# Fitting a nanobody to a TfoX N-terminal domain protein

A phenylalanine sits on a loop of the target, a bacterial TfoX N-terminal domain-containing protein, in a site that mixes aromatic rings with lysines. The binder is a 125-residue nanobody. Every structure and binding outcome here comes from prediction rather than measurement.

Target sequence: MIEVKVNPYRDKLESLLKKVRPRLSSTHNLEFKKCFGAVAGYVNGNIFISCGKFGVALKLPPEALAMLFKEKGVKPLKYFPNGHVKKEYAVLSQHILNEPARLKKLVNKSIKFSQK

Starting nanobody: EVQLVESGGGVVQPGGSLRLSCAASGFTLSDYEMYWYRQAAGIERELIAAISTGGDTLYVDSVKGRFTISRDNSENTMYLQMNSLRAEDTGLYYCARDNDIDSYGIFNRLEDLSWGQGTLVTVSS

The predicted pose of the binder on its target:
């Protein structure tokens, strides 16, 4: 059988999740969906993470976003250059992506927030 | 009441063109991210094109360069110009509105959108 590479953004999200190993119960169903070249991750049908040319974005509660936006390299999420900002999301800096323990805490918070 | 009414579908030969319209009422079209979806028989609806509040556009690879999404704010109407049509473009075409502008727009579940009734496009030799 021919081995076919999956979408690079899906590969990035799967690699990220394998590295940080977020806490998922046996009732959590993890799915990925592709759109316009970007990929989003869902737990039980609720989006928590996405990846595309914009970087890696997490859906997070307001207090976590407020702290993150004080950091260099953290950006608001826009899917369109002249579109509106997706207020519940932050695009993570490369510095945060390179800190596995911190990234795990953020991903766990994101999954929990998405289930509310 | 939010309403979306598609029109302009029909039967066309491969290589032909069609222009679909989506007349919106009950809201201002340019205040929302707007989408075109299509559905071939036996398949889930597929997002194919999007237009942002600011007029930015995105297309899936299968239609890029052949289809153009646009809008006329004075008529509160969105369009899909479809050129170089292929047999695989056959299906029901739906316009859709994002119900929650703070959501993930392009990643919305189908149940999180407002829909028109669809217009049939058939591309046959």
């Amino acid at each position: 059988m021919i081995e076919v590479k999956v979408n690079p953004y899906r590969d990035k999200l799967e690699s990220l999740l394998k590295k940080v190993r977020p806490r998922l119960s046996s009732t959590h169903n993890l799915e990925f969906k592709k759109c316009f070249g970007a990929v989003a991750g869902y737990v039980n049908g609720n989006i928590f993470i996405s990846c595309g040319k914009f970087g890696v974005a997490l859906k997070l509660p307001p207090e976590a976003l407020a702290m993150l936006f004080k950091e260099k390299g953290v950006k608001p999420l826009k899917y369109f250059p002249n579109g509106h900002v997706k207020k519940e999301y932050a695009v993570l800096s490369q510095h945060i992506l390179n800190e596995p323990a911190r990234l795990k805490k953020l991903v766990n918070k994101s999954i929990k927030f998405s289930q509310k | 009441e939010v309403q979306l009414v598609e029109s302009g579908g029909g039967v066309v030969q491969p290589g032909g063109s069609l222009r679909l319209s989506c007349a919106a009422s009950g809201f201002t079209l340019s205040d929302y991210e707007m989408y075109w979806y299509r559905q071939a028989a036996g398949i889930e609806r597929e997002l194919i094109a999007a237009i942002s509040t600011g007029g930015d556009t995105l297309y899936v690879d299968s239609v890029k360069g052949r289809f153009t999404i646009s809008r006329d704010n004075s008529e509160n109407t969105m369009y899909l110009q479809m050129n170089s049509l292929r047999a695989e473009d056959t299906g029901l075409y739906y316009c859709a509105r994002d119900n929650d502008i703070d959501s993930y727009g392009i990643f919305n579940r189908l149940e999180d959108l407002s829909w028109g009734q669809g217009t049939l496009v058939t591309v046959s030799s």

Numbering is sequential along each chain and follows no antibody scheme. That phenylalanine is the target's Phe80, and all three binding loops of the nanobody (CDR1, CDR2 and CDR3) reach it. Every edit is in the binder, and each variant is made from, and compared with, the best design so far.

## Variant 1

Glu33 in CDR1 rests on target Phe80 and forms a salt bridge with Lys86. Tyr59 in CDR2 grazes target Phe36, and Ile101 in CDR3 grazes target His84 and Lys86. Does changing Glu33 to Trp, Tyr59 to Ala and Ile101 to Thr weaken the interaction?

Result: Yes, it greatly weakens the predicted interaction. No reliable binding position emerges. Losing the salt bridge may matter, but the edits cannot be separated.

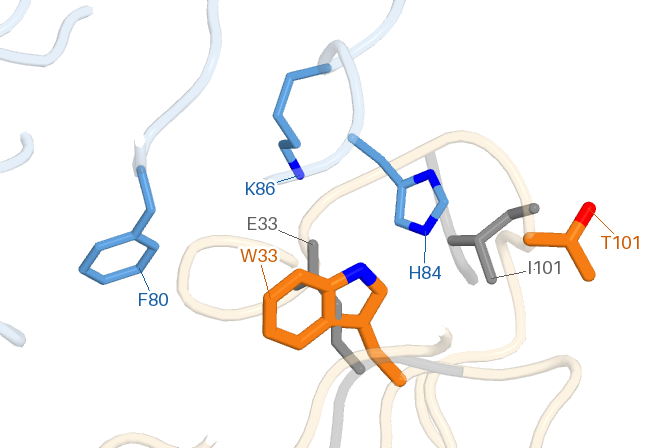
Glu33 to Trp and Ile101 to Thr, with old side chains gray, new ones orange, and target Phe80, His84 and Lys86 blue. These views use one predicted model apiece and draw its polar contacts as dashes; only those that persist from model to model count as bonds in the text.

## Variant 2

Gly105 in CDR3 only brushes target Lys86. Is Gly105 to Glu harmful or helpful?

Result: Very harmful, the prediction suggests. The glutamate finds no steady partner, and although polar contacts appear elsewhere, the binder's Phe107 loses its backbone hydrogen bond to target Tyr42. The loop may need glycine's small size or flexibility.

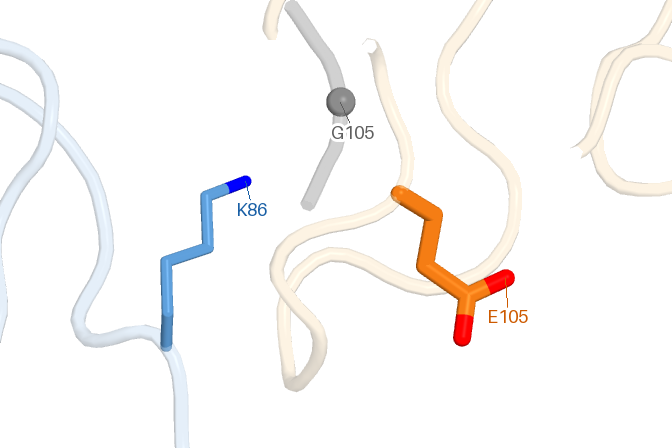
Gly105 to Glu beside target Lys86.

## Variant 3

Glu33 meets target Phe80 and Lys86, while Tyr104 in CDR3 leans on target Ile47. Can you predict how Glu33 to Asn with Tyr104 to Phe shifts affinity?

Result: Downward; predicted affinity drops sharply. The binder cannot be placed with confidence. Removing the charge at position 33 is again a suspect, though the lost hydroxyl could contribute.

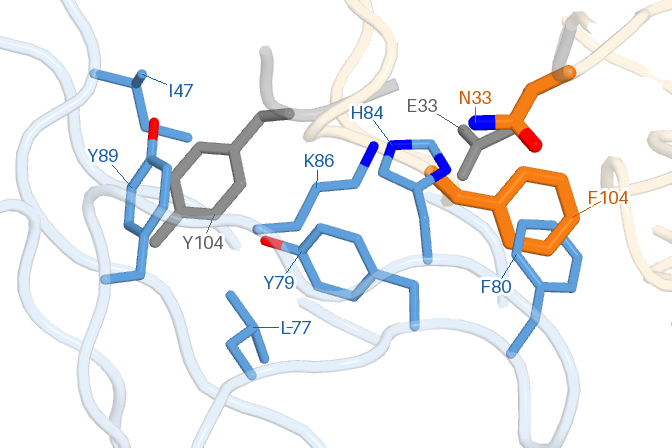
Tyr104 to Phe and Glu33 to Asn, laid onto the earlier pose, near target Ile47, Phe80 and Lys86.

## Variant 4

Phe107 in CDR3 nestles among target Cys35, Ala38, Val39, Ala40, Ile47 and Tyr79. In which direction does Phe107 to Leu push binding?

Result: Downward, as modelled. Leucine keeps the backbone hydrogen bond to target Tyr42 but no longer reaches Ala38, Val39 or Tyr79. It probably covers too little of this nonpolar patch.

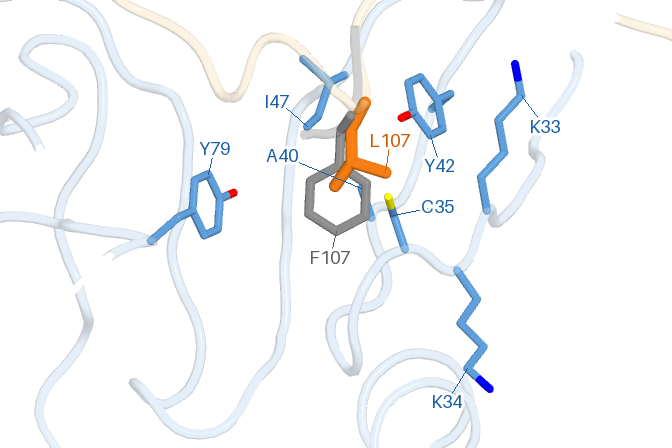
Phe107 to Leu among target Cys35, Ala40, Tyr42, Ile47 and Tyr79.

## Variant 5

Asp56 in CDR2 lies against target Phe80, Pro81 and Asn82, hydrogen bonding to the asparagine's backbone and side chain. In CDR3, Asp98 skims target Lys86 and Asp102 rests on target Lys87. Would Asp56 to Asn, Asp98 to His and Asp102 to Ser count as affinity-maturing?

Result: No, they severely erode predicted affinity. Ser102 makes a backbone hydrogen bond with target Lys87, but Asn56 retains only target Pro81, His98 has no stable contact, and the binder's Glu33 loses its salt bridge. Stripping negative charge may suit this lysine-rich site poorly.

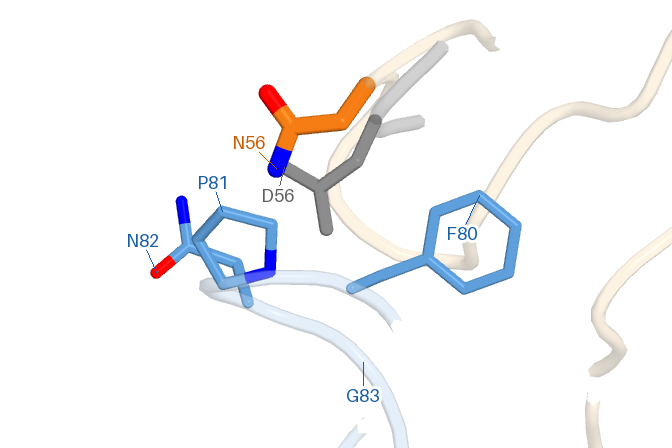
Asp56 to Asn beside target Phe80, Pro81, Asn82 and Gly83.

## Variant 6

Ile106 in CDR3 touches target Cys35, Phe36, Tyr79 and Phe80. What is your verdict on Ile106 to Tyr: a help, a hindrance or neither?

Result: A help to predicted binding. Tyrosine has the same partners, so the contacts alone do not explain the gain, but its broad ring may fit the aromatic cluster better. This becomes the best design so far.

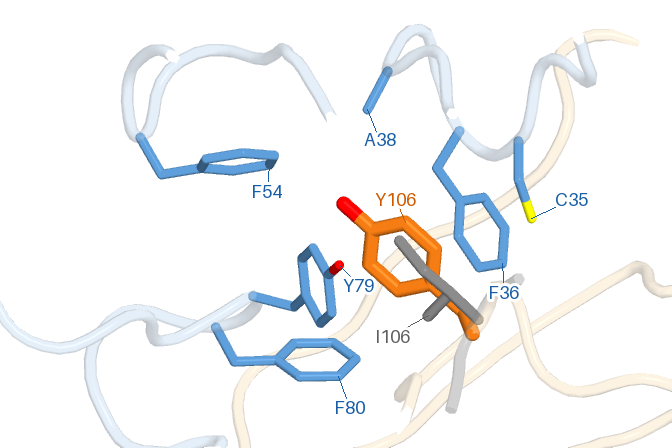
Ile106 to Tyr among target Cys35, Phe36, Tyr79 and Phe80.

## Variant 7

Tyr59 grazes target Phe36, Phe107 occupies the patch around target Ala40, and Arg109 in CDR3 brushes target Gly45 and Asn46. Does changing Tyr59 to Phe, Phe107 to Trp and Arg109 to Thr weaken the interaction?

Result: No, the modelled interaction tightens. Trp107 covers the same patch, extends to target Lys33 and Lys34, and hydrogen bonds to target Tyr79, while the bond to Tyr42 goes. Phe59 remains peripheral and Thr109 has no steady contact. The larger ring is a plausible cause, but it is not tested alone. All three edits carry forward.

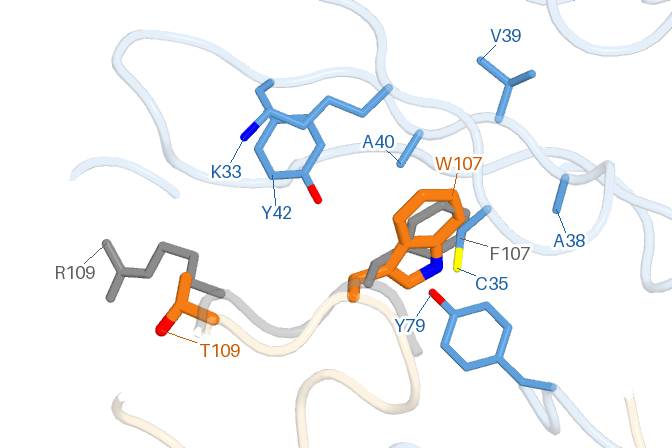
Phe107 to Trp and Arg109 to Thr, with target Lys33, Cys35, Ala40 and Tyr79.

## Variant 8

Asp56 bonds to target Asn82, and Trp107 to target Tyr79. Ile101 now rests on target His84, its backbone bonded to Lys86. Is combining Asp56 to Glu, Ile101 to Arg and Trp107 to Phe harmful or helpful?

Result: Very harmful to computed binding. Glu56 loses the bond to the side chain of target Asn82, and Phe107 gives up tryptophan's extra contacts. Arg101 keeps its partners, but the binder's Asp102 loses a salt bridge with target Lys87. An overlong acid and a positive charge near lysines could both contribute.

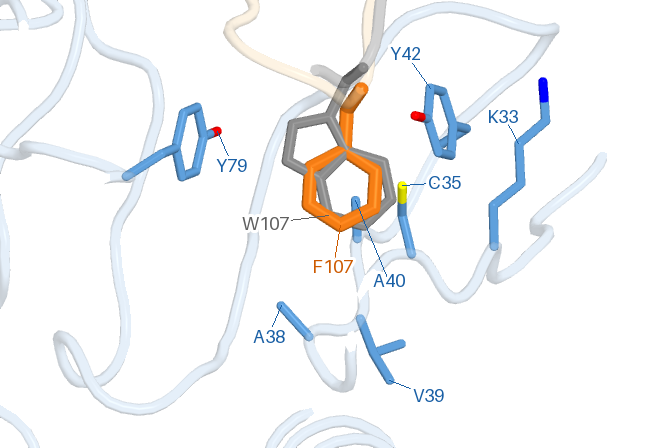
Trp107 to Phe among target Lys33, Cys35, Tyr42 and Tyr79.

## Variant 9

Phe59 makes only glancing contact with target Phe36. Can you predict how Phe59 to Tyr shifts affinity?

Result: Neither way; predicted affinity is about the same. Tyrosine is just as peripheral, which probably explains why its hydroxyl matters little. Phe59 stays.

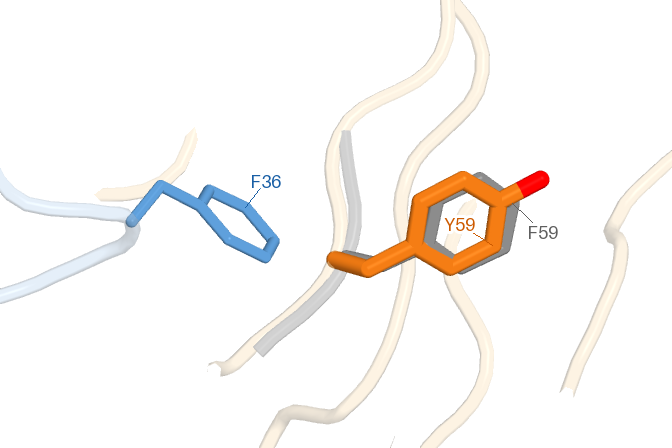
Phe59 to Tyr near target Phe36.

## Variant 10

Asp102 holds target Lys87 through a salt bridge and a backbone hydrogen bond, and also bonds to target His84. Tyr104 leans on target Ile47. In which direction do Asp102 to Asn and Tyr104 to Asp push binding?

Result: Steeply downward, in the prediction. Asp104 gains a salt bridge with target Lys59 and a hydrogen bond to Tyr89. However, Asn102 has no lasting contact, and the binder's Ile101 loses its bond to target Lys86. The new links seemingly cannot replace the hold on that loop.

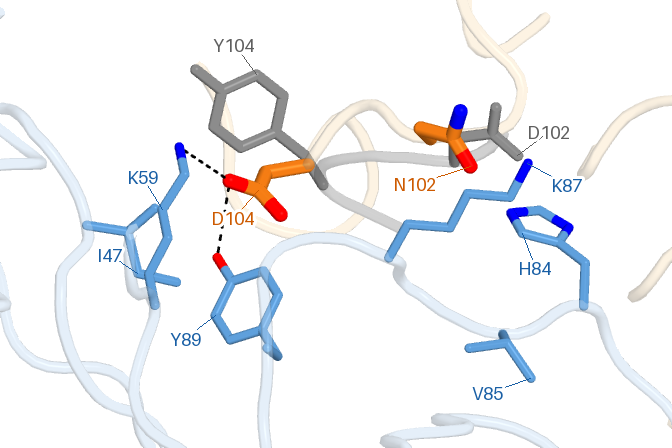
Tyr104 to Asp and Asp102 to Asn, with target Ile47, Lys59, Lys87 and Tyr89.

## Variant 11

Ser52 in CDR2 sits against target Phe80. In CDR3, Ser103 skims target Lys86 and Tyr89, and Gly105 skims target Tyr79 and Lys86. Would Ser52 to Asn, Ser103 to Asn and Gly105 to Ser count as affinity-maturing?

Result: No, they greatly erode expected affinity. The binder docks differently, with Asn52 touching target Phe36 and bonding to Tyr42. Each edit adds bulk, so crowding may disfavor the earlier arrangement.

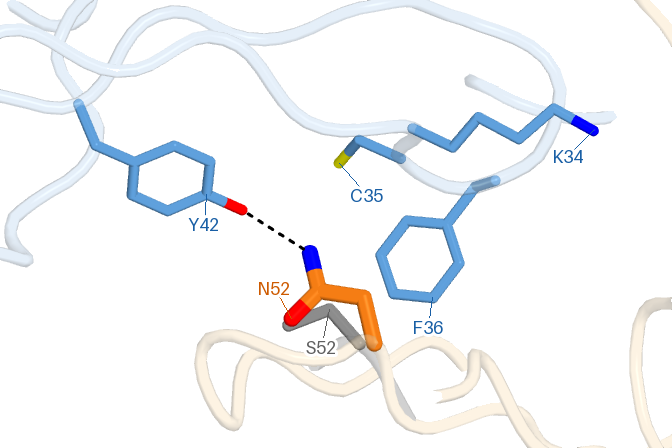
Ser52 to Asn, with the old binder laid onto the new pose, near target Phe36 and Tyr42.

## Variant 12

Ala50 in CDR2 is tucked against target Phe36 and Phe80. What is your verdict on Ala50 to Val: a help, a hindrance or neither?

Result: A major hindrance to predicted binding. Valine touches both rings, but the binder's Glu33, Asp56 and Val60 lose their packing against target Phe80, Pro81 and Phe36, respectively. The branched side chain probably wedges a snug interface apart.

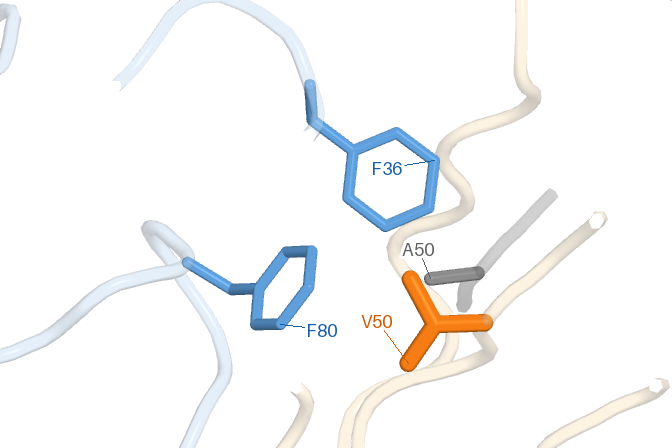
Ala50 to Val against target Phe36 and Phe80.

## Variant 13

Thr53 in CDR2 brushes target Asn82, Gly83 and His84, Phe59 grazes target Phe36, and Trp107 covers the patch around target Ala40. Does changing Thr53 to Ser, Phe59 to Tyr and Trp107 to Phe weaken the interaction?

Result: No, the predicted interaction is essentially unaffected. Phe107 loses tryptophan's extra contacts but keeps the central packing, and the binder's Asp31 gains a backbone bond to target His84. Either phenylalanine is adequate here or Ser53 offsets a loss. These edits are not kept.

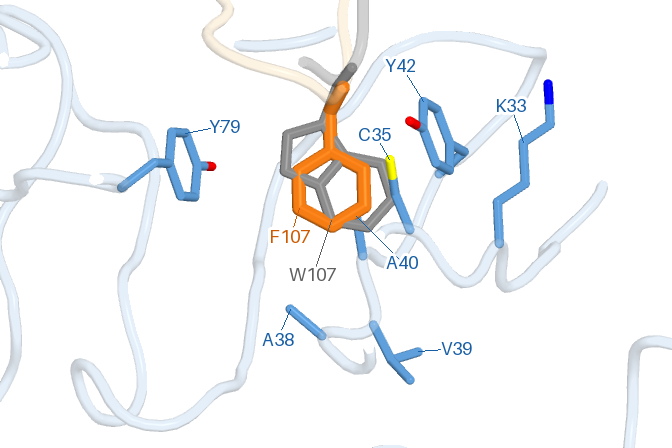
Trp107 to Phe beside target Lys33, Ala38, Val39, Ala40 and Tyr79.

## Variant 14

Asp56 lies along target Phe80 and Pro81 while hydrogen bonding to Asn82. Is Asp56 to Ile harmful or helpful?

Result: Very harmful, by prediction. No dependable docking emerges. Isoleucine's side chain cannot accept hydrogen bonds, which suggests that packing alone is insufficient here.

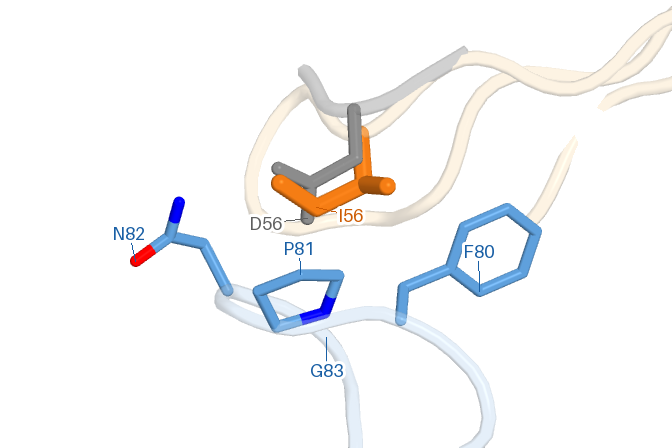
Asp56 to Ile, laid onto the earlier pose, beside target Phe80, Pro81 and Asn82.

## Variant 15

Asp56 again starts out bonded to target Asn82. Can you predict how Asp56 to Arg shifts affinity?

Result: Downward; computed affinity falls a long way. The binder's position becomes uncertain. Arginine is long, positive and a hydrogen bond donor, probably a poor substitute for a short, negative acceptor.

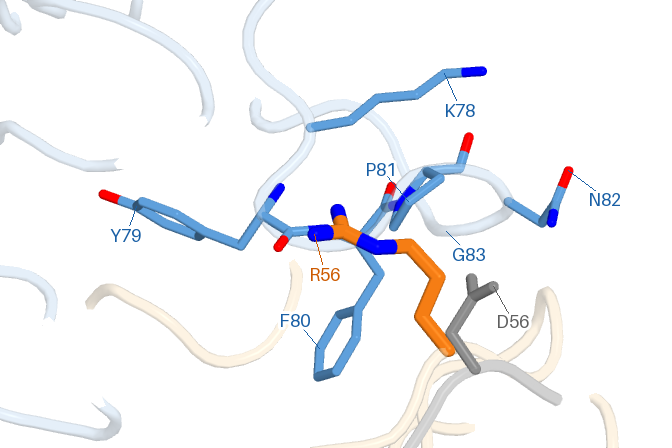
Asp56 to Arg, laid onto the earlier pose, near target Lys78, Phe80, Pro81 and Asn82.

## Variant 16

Thr53 lightly touches target Asn82, Gly83 and His84. Ile101 rests on target His84 and bonds through its backbone to Lys86. In which direction do Thr53 to Ser and Ile101 to Ser push binding?

Result: Upward, as modelled. Both serines keep the earlier contacts. The binder's Asp31 and Tyr104 gain hydrogen bonds to target His84 and Lys59, respectively, while its Asp102 loses one to His84. Smaller side chains may let the loops settle better, though neither edit is isolated. Both carry forward.

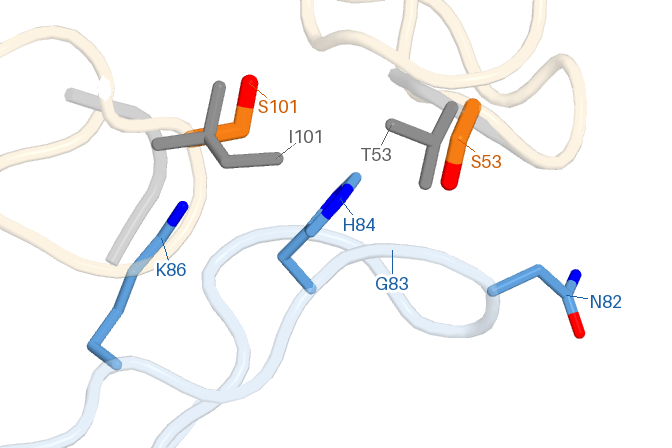
Ile101 to Ser and Thr53 to Ser beside target Asn82, Gly83, His84 and Lys86.

## Variant 17

Ser101 meets target His84 and Lys86, while Tyr106 sits among target Cys35, Phe36, Tyr79 and Phe80. Would Ser101 to Tyr with Tyr106 to Lys count as affinity-maturing?

Result: No, the pair erodes predicted affinity badly. No trustworthy placement is found. A charge within the aromatic cluster is probably costly, and bulk at position 101 may add to the cost.

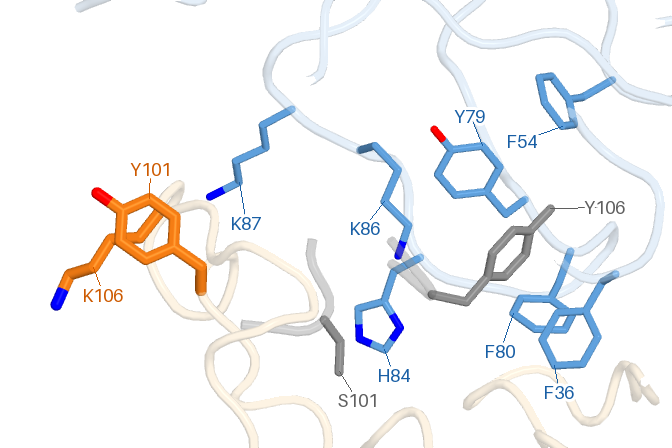
Tyr106 to Lys and Ser101 to Tyr, laid onto the earlier pose, near target Phe36, Tyr79, Phe80 and His84.

## Variant 18

Asp102 pairs with target Lys87, and Tyr106 lies in the target's aromatic cluster. What is your verdict on Asp102 to Ala with Tyr106 to Gly: a help, a hindrance or neither?

Result: A major hindrance to modelled binding. Ala102 merely brushes target Lys86, Lys87 and Tyr89, and Gly106 scarcely reaches target Cys35. A salt bridge and ring packing vanish together, and either loss could explain the drop.

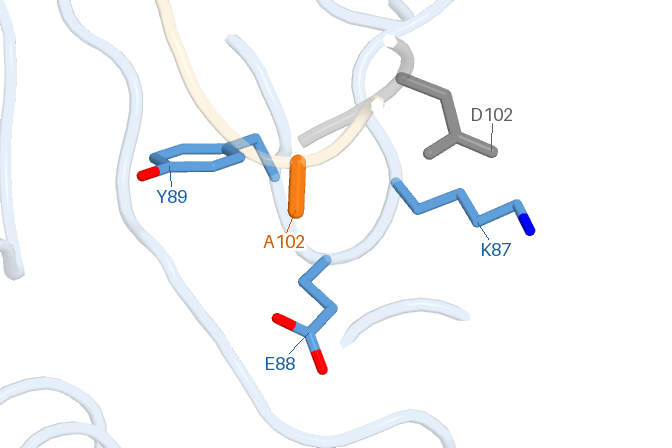
Asp102 to Ala, with the old binder laid onto the new pose, near target Lys87, Glu88 and Tyr89.

## The best design overall

Variant 16 is the best design, with a confidently modelled interface and far better predicted binding than the start. It carries Thr53 to Ser, Tyr59 to Phe, Ile101 to Ser, Ile106 to Tyr, Phe107 to Trp and Arg109 to Thr.

Final sequence: EVQLVESGGGVVQPGGSLRLSCAASGFTLSDYEMYWYRQAAGIERELIAAISSGGDTLFVDSVKGRFTISRDNSENTMYLQMNSLRAEDTGLYYCARDNDSDSYGYWNTLEDLSWGQGTLVTVSS

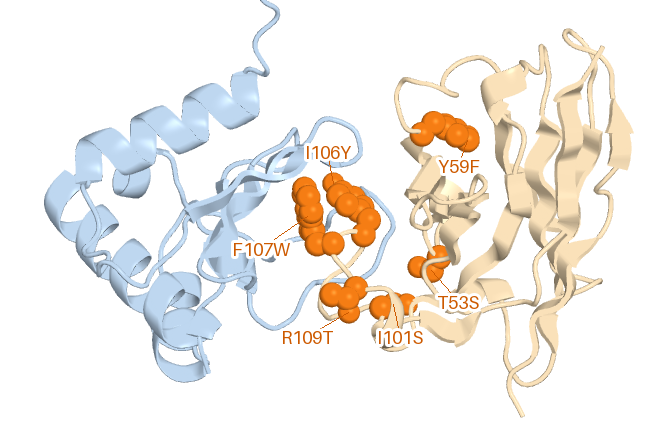
The whole final complex, with the target pale blue, the binder pale orange and side chains that differ from the start as orange spheres.

## What this target wants

The predictions favor aromatic rings at binder positions 106 and 107. Tyrosine at 106 outperforms isoleucine against target Phe36, Tyr79 and Phe80. Tryptophan or phenylalanine at 107 covers the patch around target Ala40, where leucine falls short. The binder's Leu47, Leu58 and Val60 add packing on target Phe36, though they go untested.

Around this core, the predictions favor acids: Asp56 facing target Asn82, Glu33 facing target Lys86 and Asp102 facing target Lys87. Every variant replacing one fares far worse, although only position 56 is edited alone.

Small side chains appear to suit the close approaches, most clearly Ala50 and Gly105, with less direct support for serines at 52, 53 and 101. Position 59 accepts phenylalanine or tyrosine. On these predictions, avoid adding bulk at 50 or 105, giving up the rings at 106 and 107, or trading away an established acid for a new contact elsewhere.